# Side-chain swaps in a minibinder for lipoate--protein ligase

The starting design is an 84-residue minibinder that lays its beta strands against lipoate--protein ligase from Thermoprotei.

Target sequence, possibly a single domain of the enzyme: MLRKFVFKAKKGLIRVKVDANGTIHEIQITGDFFIYPEEALPLLEKKLIGTPYEKEEVKRAISSFVRENNVQMPFVTEEDFVRAIMGES

Starting binder: RKFIDKMFEEEYKEGGKYLVMGSALLFEDDKGRLKARLKVTIFDKDNDVLYEEAETVPANEKNVEKKLKAFMEEQFKIYKRKNQ

A model of the two together, with the target as the first chain:
Amino acid sequence: MLRKFVFKAKKGLIRVKVDANGTIHEIQITGDFFIYPEEALPLLEKKLIGTPYEKEEVKRAISSFVRENNVQMPFVTEEDFVRAIMGES
Amino acid sequence: RKFIDKMFEEEYKEGGKYLVMGSALLFEDDKGRLKARLKVTIFDKDNDVLYEEAETVPANEKNVEKKLKAFMEEQFKIYKRKNQ
Repeated sequence: MLRKFVFKAKKGLIRVKVDANGTIHEIQITGDFFIYPEEALPLLEKKLIGTPYEKEEVKRAISSFVRENNVQMPFVTEEDFVRAIMGES
Repeated sequence: RKFIDKMFEEEYKEGGKYLVMGSALLFEDDKGRLKARLKVTIFDKDNDVLYEEAETVPANEKNVEKKLKAFMEEQFKIYKRKNQ
């Protein structure tokens, strides 16, 4: 099932297009945010493929990815991305 | 890496056929020089991504908005040229 979300973070917008049926088959994350190293974003998208489409599973996947790759996200948080992916306002 | 401020800009082109979103992040490089990472994303009316591009340039708080606008306009021209 294809879902499109726009999440307003404190200083930016996170736009998500996610196709999931129990698990994430495809995901695209774009918007007004910065992430470093910059290659982290496509790698995060790739990591999320195959993840169960459930808040705690997505949260766990993002948290481990950020830690393992020393990711910096100025002005947005891991929770902002989780909420954007799950379609929470 | 040090991050100073974040700027955002969005604009609609050709009667809302395209949404062009741009953003700039001012930062100091490892030698203390001010730079901006400029980003542009072009969406269709259904919120699908058509085009993305980014560039790092010298910038400061006084000129970063002008540089972002110029970057967005140039990248939209490139997109249209390649897709028309």

Every structure here is a computer model, and every effect on binding is predicted from such models rather than measured.

On one side, binder Arg1, Phe3, Lys6 and Leu25 cover a hydrophobic patch made of target Phe34, Tyr36, Pro74 and Phe75. In the middle, binder Phe8 and Met21 lean on target Asp32. On the other side, binder Phe43 and the following loop meet the target strands carrying Arg15, Lys17 and Thr30.

Each variant is built on the best design so far, the incumbent, and compared with it. Swaps always refer to the binder.

## Lys6Leu/Arg37Asn/Asp48Arg

This triple swap scores below the starting design. It gives up Lys6's hydrogen bonds to the target backbone, Arg37's salt bridge to target Glu38 and Asp48's to target Lys17. Any of these could matter, and the variant cannot be placed reliably enough to tell.

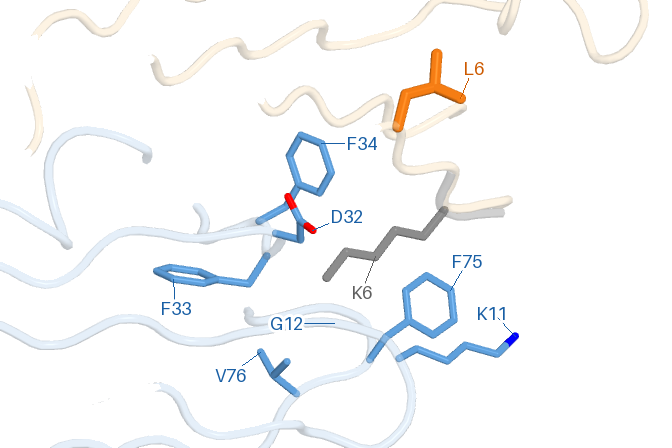
Lys6Leu overlaid on the earlier pose near target Lys11, Asp32 and Phe34, with the old side chain gray, the new orange and target residues blue. Here and below, any dashes link polar atoms that lie close in one sampled model; the text goes by what most predictions agree on, which may be fewer bonds.

## Lys6Asn

Lys6Asn also ranks worse. Lysine reaches the backbone of target Lys11 and Asp32 while resting on target Phe34 and Phe75. Asparagine may be too short and polar for that job, though its placement is uncertain.

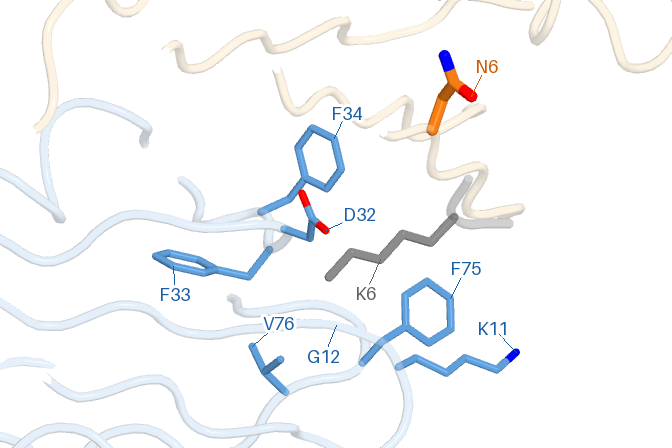
Lys6Asn overlaid on the earlier pose, beside target Lys11, Asp32, Phe34 and Phe75.

## Lys6Met/Met21Glu

With Lys6Met/Met21Glu, the modelled interaction gets much stronger, and both swaps carry forward. Met21 simply lay against target Asp32, whereas Glu21 adds a salt bridge to target Arg15, at the price of bringing like charges together. Met6 loses lysine's hydrogen bonds and only grazes target Phe75. The bridge is a plausible source of the gain, but the swaps are not separated here.

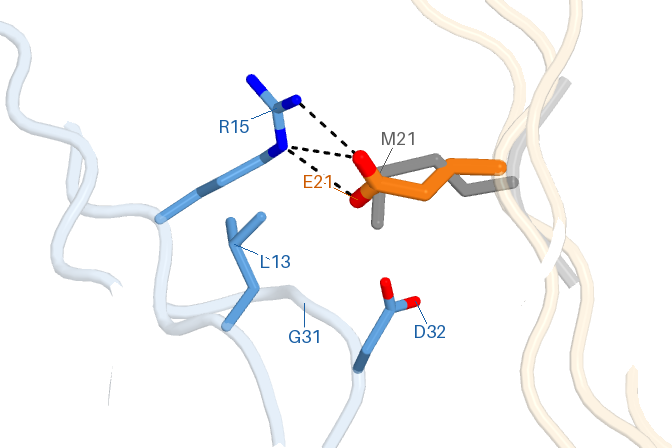
Met21Glu beside target Arg15 and Asp32.

## Val49Phe

Val49Phe ranks about level with the incumbent and is not kept. Valine touches target Gln28, and the larger ring reaches target Thr30 too. Meanwhile, binder Glu21 stops resting on target Asp32, so the changes may offset one another.

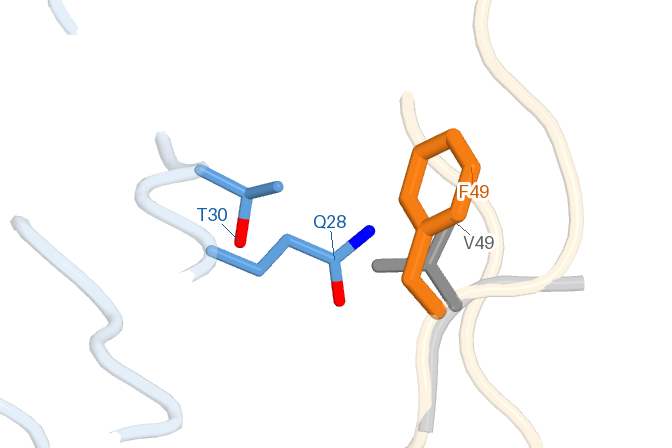
Val49Phe next to target Gln28 and Thr30.

## Arg1Val/Leu19Ser

This pair is expected to hurt badly. Arg1 lay against target Tyr36 and hydrogen-bonded to it, while Leu19 just brushed target Arg15. Neither replacement keeps a lasting contact. Arg1 had more to lose, although both swaps may contribute.

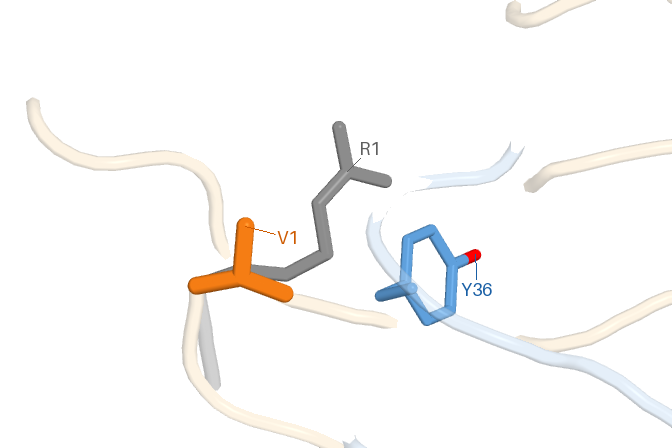
Arg1Val beside target Tyr36.

## Glu9Arg/Ser23Arg

Glu9Arg/Ser23Arg scores far below the incumbent. Glu9 formed a salt bridge with target Lys8, and little Ser23 nestled against target Asp32 and Phe34. The model finds no dependable arrangement for the variant; charge reversal at one site and crowding at the other are reasonable suspects.

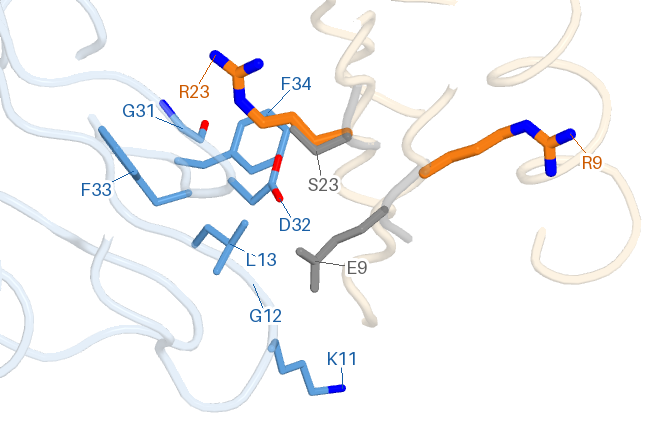
Glu9Arg and Ser23Arg with target Gly12, Asp32 and Phe34.

## Arg1Ala

Arg1Ala makes the modelled interaction much weaker and leaves the binder's position in doubt. A methyl group cannot reproduce arginine's hydrogen bond or its long contact with target Tyr36, which suggests that this terminal residue is an anchor.

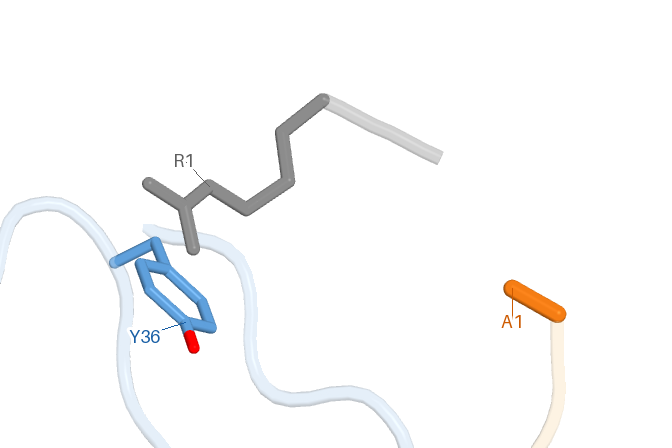
Arg1Ala overlaid on the earlier pose, beside target Tyr36.

## Glu21Lys

Glu21Lys ranks far worse. A positive charge might seem a good match for target Asp32, but lysine only skims that residue and target Leu13. The bridge to target Arg15 disappears, as does binder Glu9's to target Lys8. Pairing with Arg15 appears to matter more than avoiding Asp32.

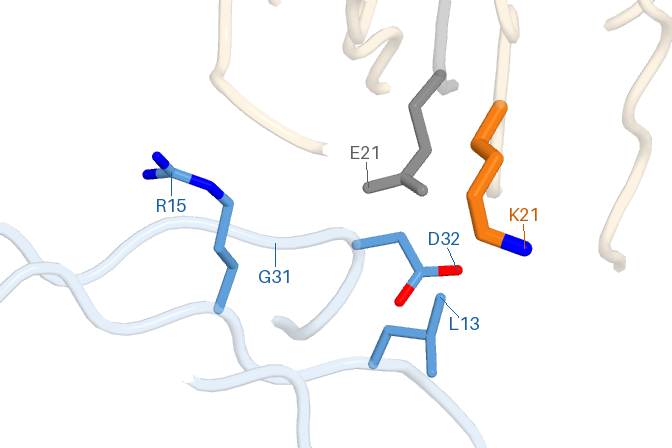
Glu21Lys among target Leu13, Arg15 and Asp32.

## Met7Glu/Leu25Trp/Asp48Gln

Together, these swaps score far below the incumbent. Met7 and Leu25 both sat on target Phe34 and Phe75, and Asp48 paired with target Lys4 and Lys17. Without a trustworthy new pose, the possible causes remain open: charge on a hydrophobic patch, excess bulk or lost salt bridges.

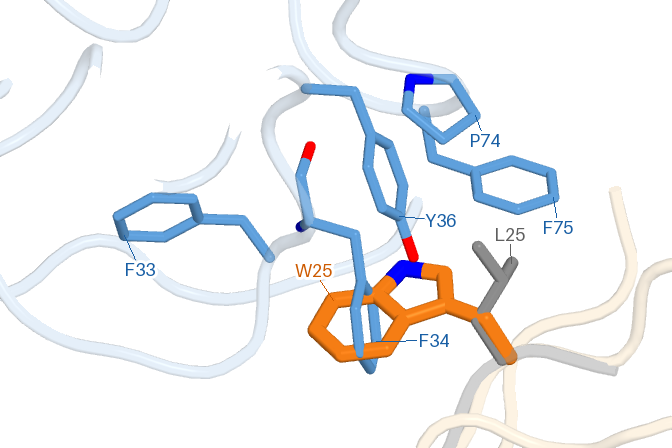
Leu25Trp overlaid on the earlier pose, against target Phe34, Tyr36 and Phe75.

## Phe43Tyr

Phe43Tyr is expected to help, and it joins the incumbent. The ring still rests on target Arg15, but the residue now also touches and hydrogen-bonds to target Thr30, which binder Val49 reaches as well. Tyrosine's hydroxyl seems to add a polar partner without sacrificing the aromatic contact.

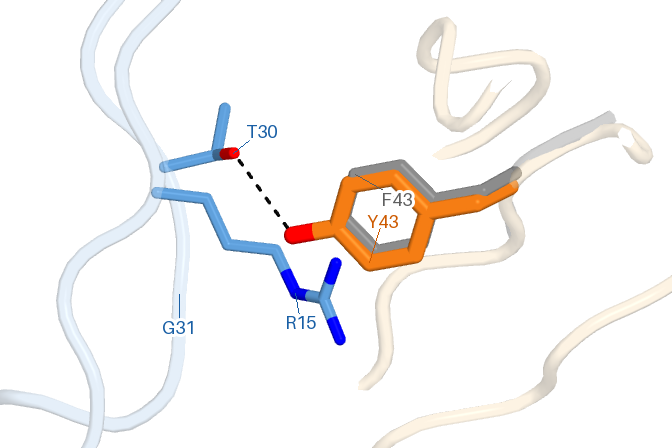
Phe43Tyr with target Arg15, Thr30 and Gly31.

## Arg37Lys/Asn47Asp

The modelled interaction gets much weaker with Arg37Lys/Asn47Asp. Arg37 lay on target Phe34 while bridging to target Glu38; Asn47 hardly met target Arg15. Lysine keeps the charge but lacks arginine's flat tip, which may matter beside a ring. The new geometry is unresolved, and neither swap can be blamed alone.

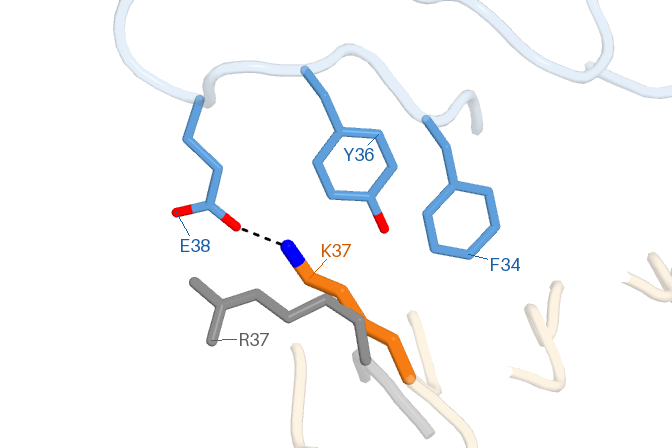
Arg37Lys near target Phe34, Tyr36 and Glu38.

## Glu21Leu

Glu21Leu scores far below the incumbent. Leucine fits against target Gly31 and Asp32 without charge repulsion, but cannot form the bridge to target Arg15. Binder Arg1 and Phe3 also let go of target Tyr36. Like the lysine result, this points to the value of an acid here.

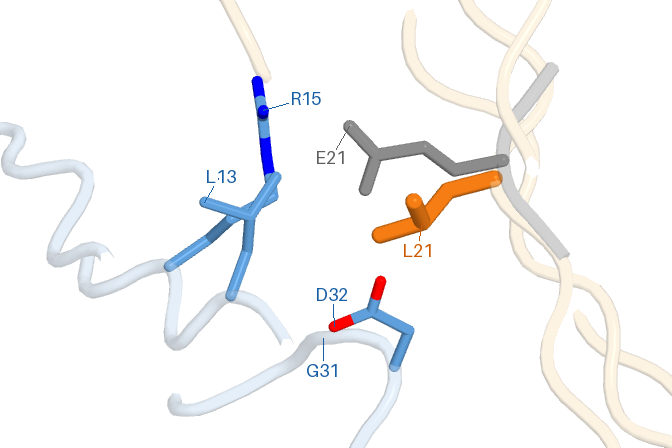
Glu21Leu beside target Arg15, Gly31 and Asp32.

## Arg1Ala with Tyr43 in place

On the updated incumbent, Arg1Ala again ranks far worse. The binder shifts, leaving Ala1 on target Phe75 instead of Tyr36, and binder Phe3 loses target Tyr36 and Pro74. Arginine probably helps hold this whole end in position.

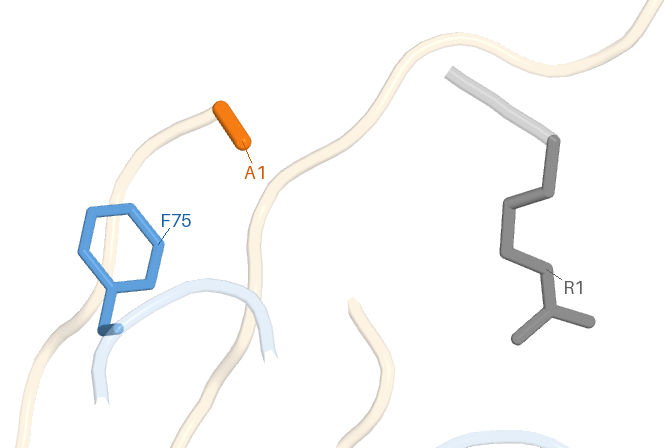
Arg1Ala near target Phe75, with the old binder overlaid on the new pose.

## Glu9Leu

Glu9Leu is expected to hurt a great deal. Glutamate bridged to target Lys8 and hydrogen-bonded to the backbone of target Gly12. Leucine can do neither, which may explain why the variant has no well-defined placement.

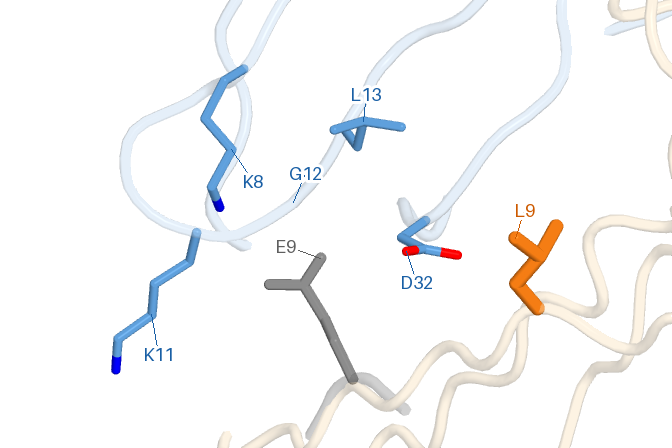
Glu9Leu overlaid on the earlier pose, near target Lys8, Gly12 and Asp32.

## Val49Phe with Tyr43 in place

This time Val49Phe scores above the incumbent and is kept. Both side chains touch target Gln28 and Thr30, so the local contacts do not explain the gain. Elsewhere, binder Met6 settles onto target Lys11, Phe34 and Phe75 as binder Asp5 and Met7 lose contacts. Tyr43 is the only sequence difference from the earlier attempt, suggesting that the two rings cooperate around target Thr30.

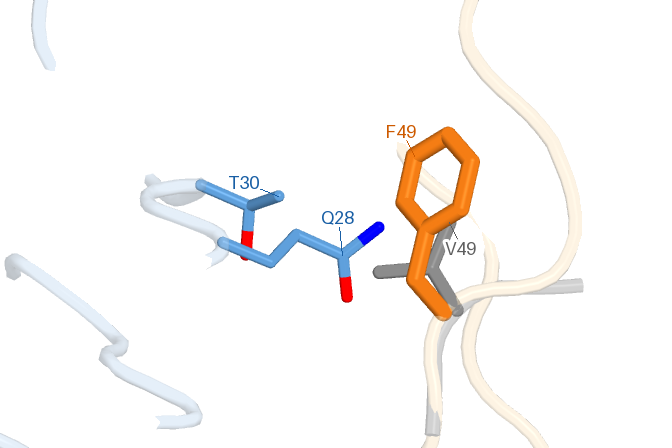
Val49Phe against target Gln28 and Thr30.

## Ser23Ala

Ser23Ala leaves the ranking essentially unchanged, so serine stays. Alanine trades a hydrogen bond to target Asp32 for simple contact and remains against target Phe34. Small size may count for more here than the hydroxyl.

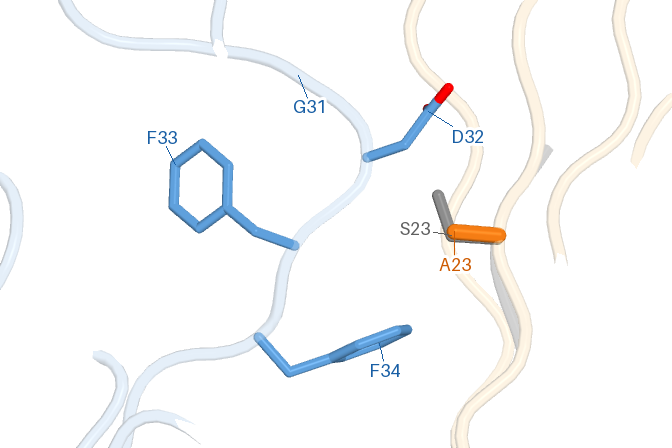
Ser23Ala beside target Asp32 and Phe34.

## Leu19Asp/Leu25Phe/Arg37Tyr

This combination ranks far worse. Asp19 gains a salt bridge to target Arg15, but Tyr37 forfeits the one to target Glu38. Phe25 picks up target Phe33 while losing leucine's contacts with target Tyr36 and Pro74. The losses around the hydrophobic patch apparently outweigh the new bridge.

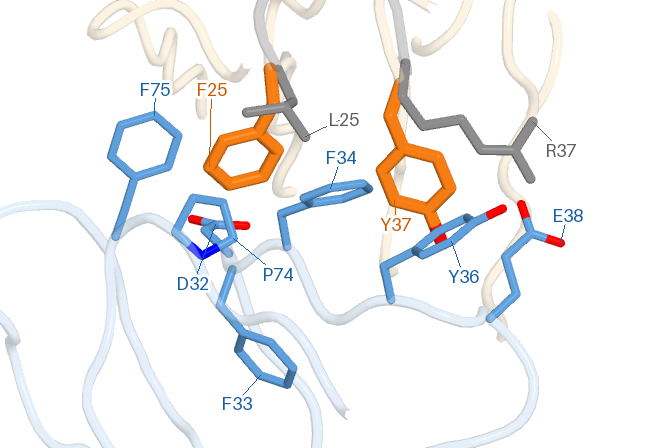
Leu25Phe and Arg37Tyr with target Phe34, Tyr36, Glu38 and Pro74.

## Phe8Glu

With Phe8Glu, the modelled interaction gets much weaker. The ring covered target Lys11, Gly12 and Asp32. An acid in its place could lose that packing and repel Asp32, though the predicted structure is too uncertain to confirm this.

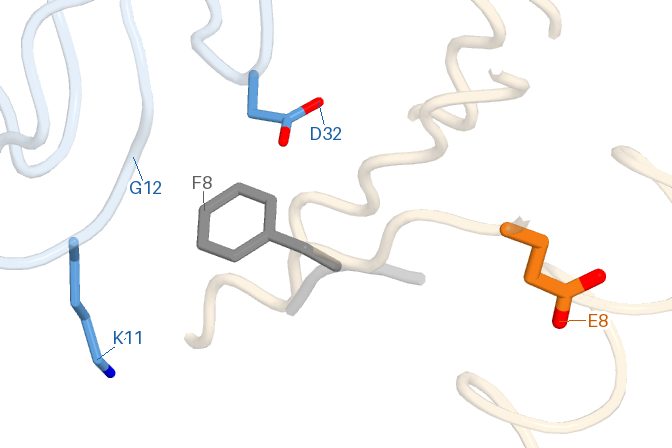
Phe8Glu overlaid on the earlier pose, near target Lys11, Gly12 and Asp32.

## Ile4Leu/Phe8Glu/Ser23Ala

Ile4Leu/Phe8Glu/Ser23Ala ranks better and becomes the incumbent. Glu8 gives up the ring's contact with target Lys11, but bridges to target Lys8 and hydrogen-bonds to the backbone of target Gly12, despite sitting near target Asp32. Ala23 rests on target Asp32 and Phe34, and Leu4, like isoleucine, merely grazes target Phe75.

Alone, Phe8Glu scored far lower and Ser23Ala was neutral. The accompanying swaps may let glutamate find its partners, but the contacts do not show how, and the credit belongs to the combination.

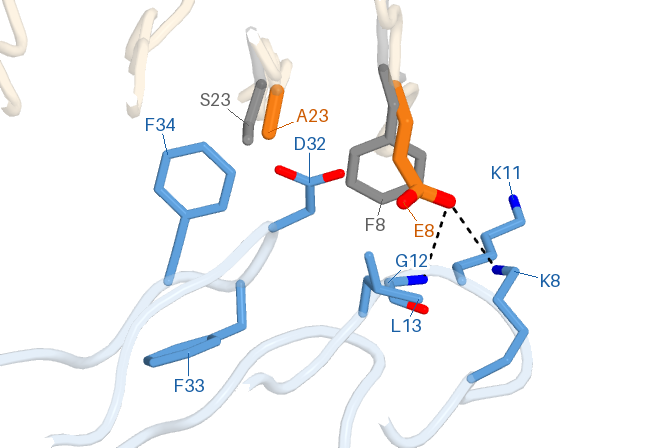
Phe8Glu and Ser23Ala with target Lys8, Gly12, Asp32 and Phe34.

## The resulting design

That last variant is the best overall. It carries Ile4Leu/Lys6Met/Phe8Glu/Met21Glu/Ser23Ala/Phe43Tyr/Val49Phe, ranks far better than the start and has a confidently predicted interface.

Final sequence: RKFLDMMEEEEYKEGGKYLVEGAALLFEDDKGRLKARLKVTIYDKDNDFLYEEAETVPANEKNVEKKLKAFMEEQFKIYKRKNQ

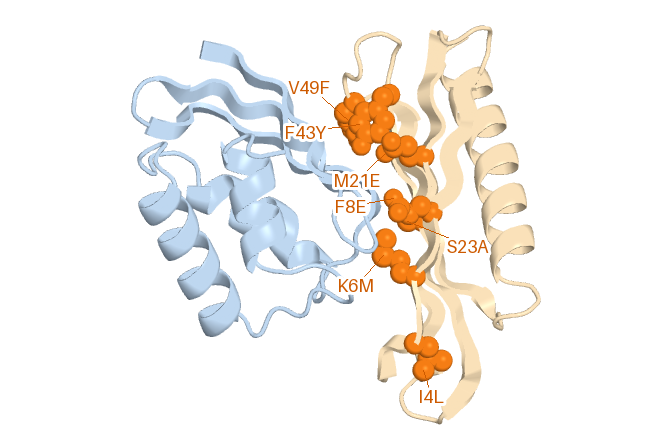
The final complex, with the target pale blue, the binder pale orange and side chains changed from the start as orange spheres.

## What this target wants

Around the target's Phe34, Tyr36, Pro74 and Phe75, the predictions favor a hydrophobic cover of binder Phe3, Met6 and Leu25, with a small residue at position 23. Arginines flank it: binder Arg1 on target Tyr36, and binder Arg37 on target Phe34 and Glu38.

The target's positive charges call for acids. Binder Glu21 pairs with target Arg15, and binder Asp48 with target Lys4 and Lys17. A first-strand glutamate meets target Lys8 and Gly12, from position 9 in earlier incumbents and from position 8 in the final combination. Near target Thr30, the models prefer a hydrogen-bonding tyrosine at binder position 43 and, with it in place, phenylalanine at 49.

The predictions argue against trimming binder Arg1, replacing Glu21 with lysine or leucine, removing Glu9's charge, or introducing Glu8 alone. Bulkier residues at 23 or 25 and replacements at 37 or 48 also fare poorly, though they appear only alongside other swaps. An acid near target Asp32 seems acceptable when it also reaches a positive partner.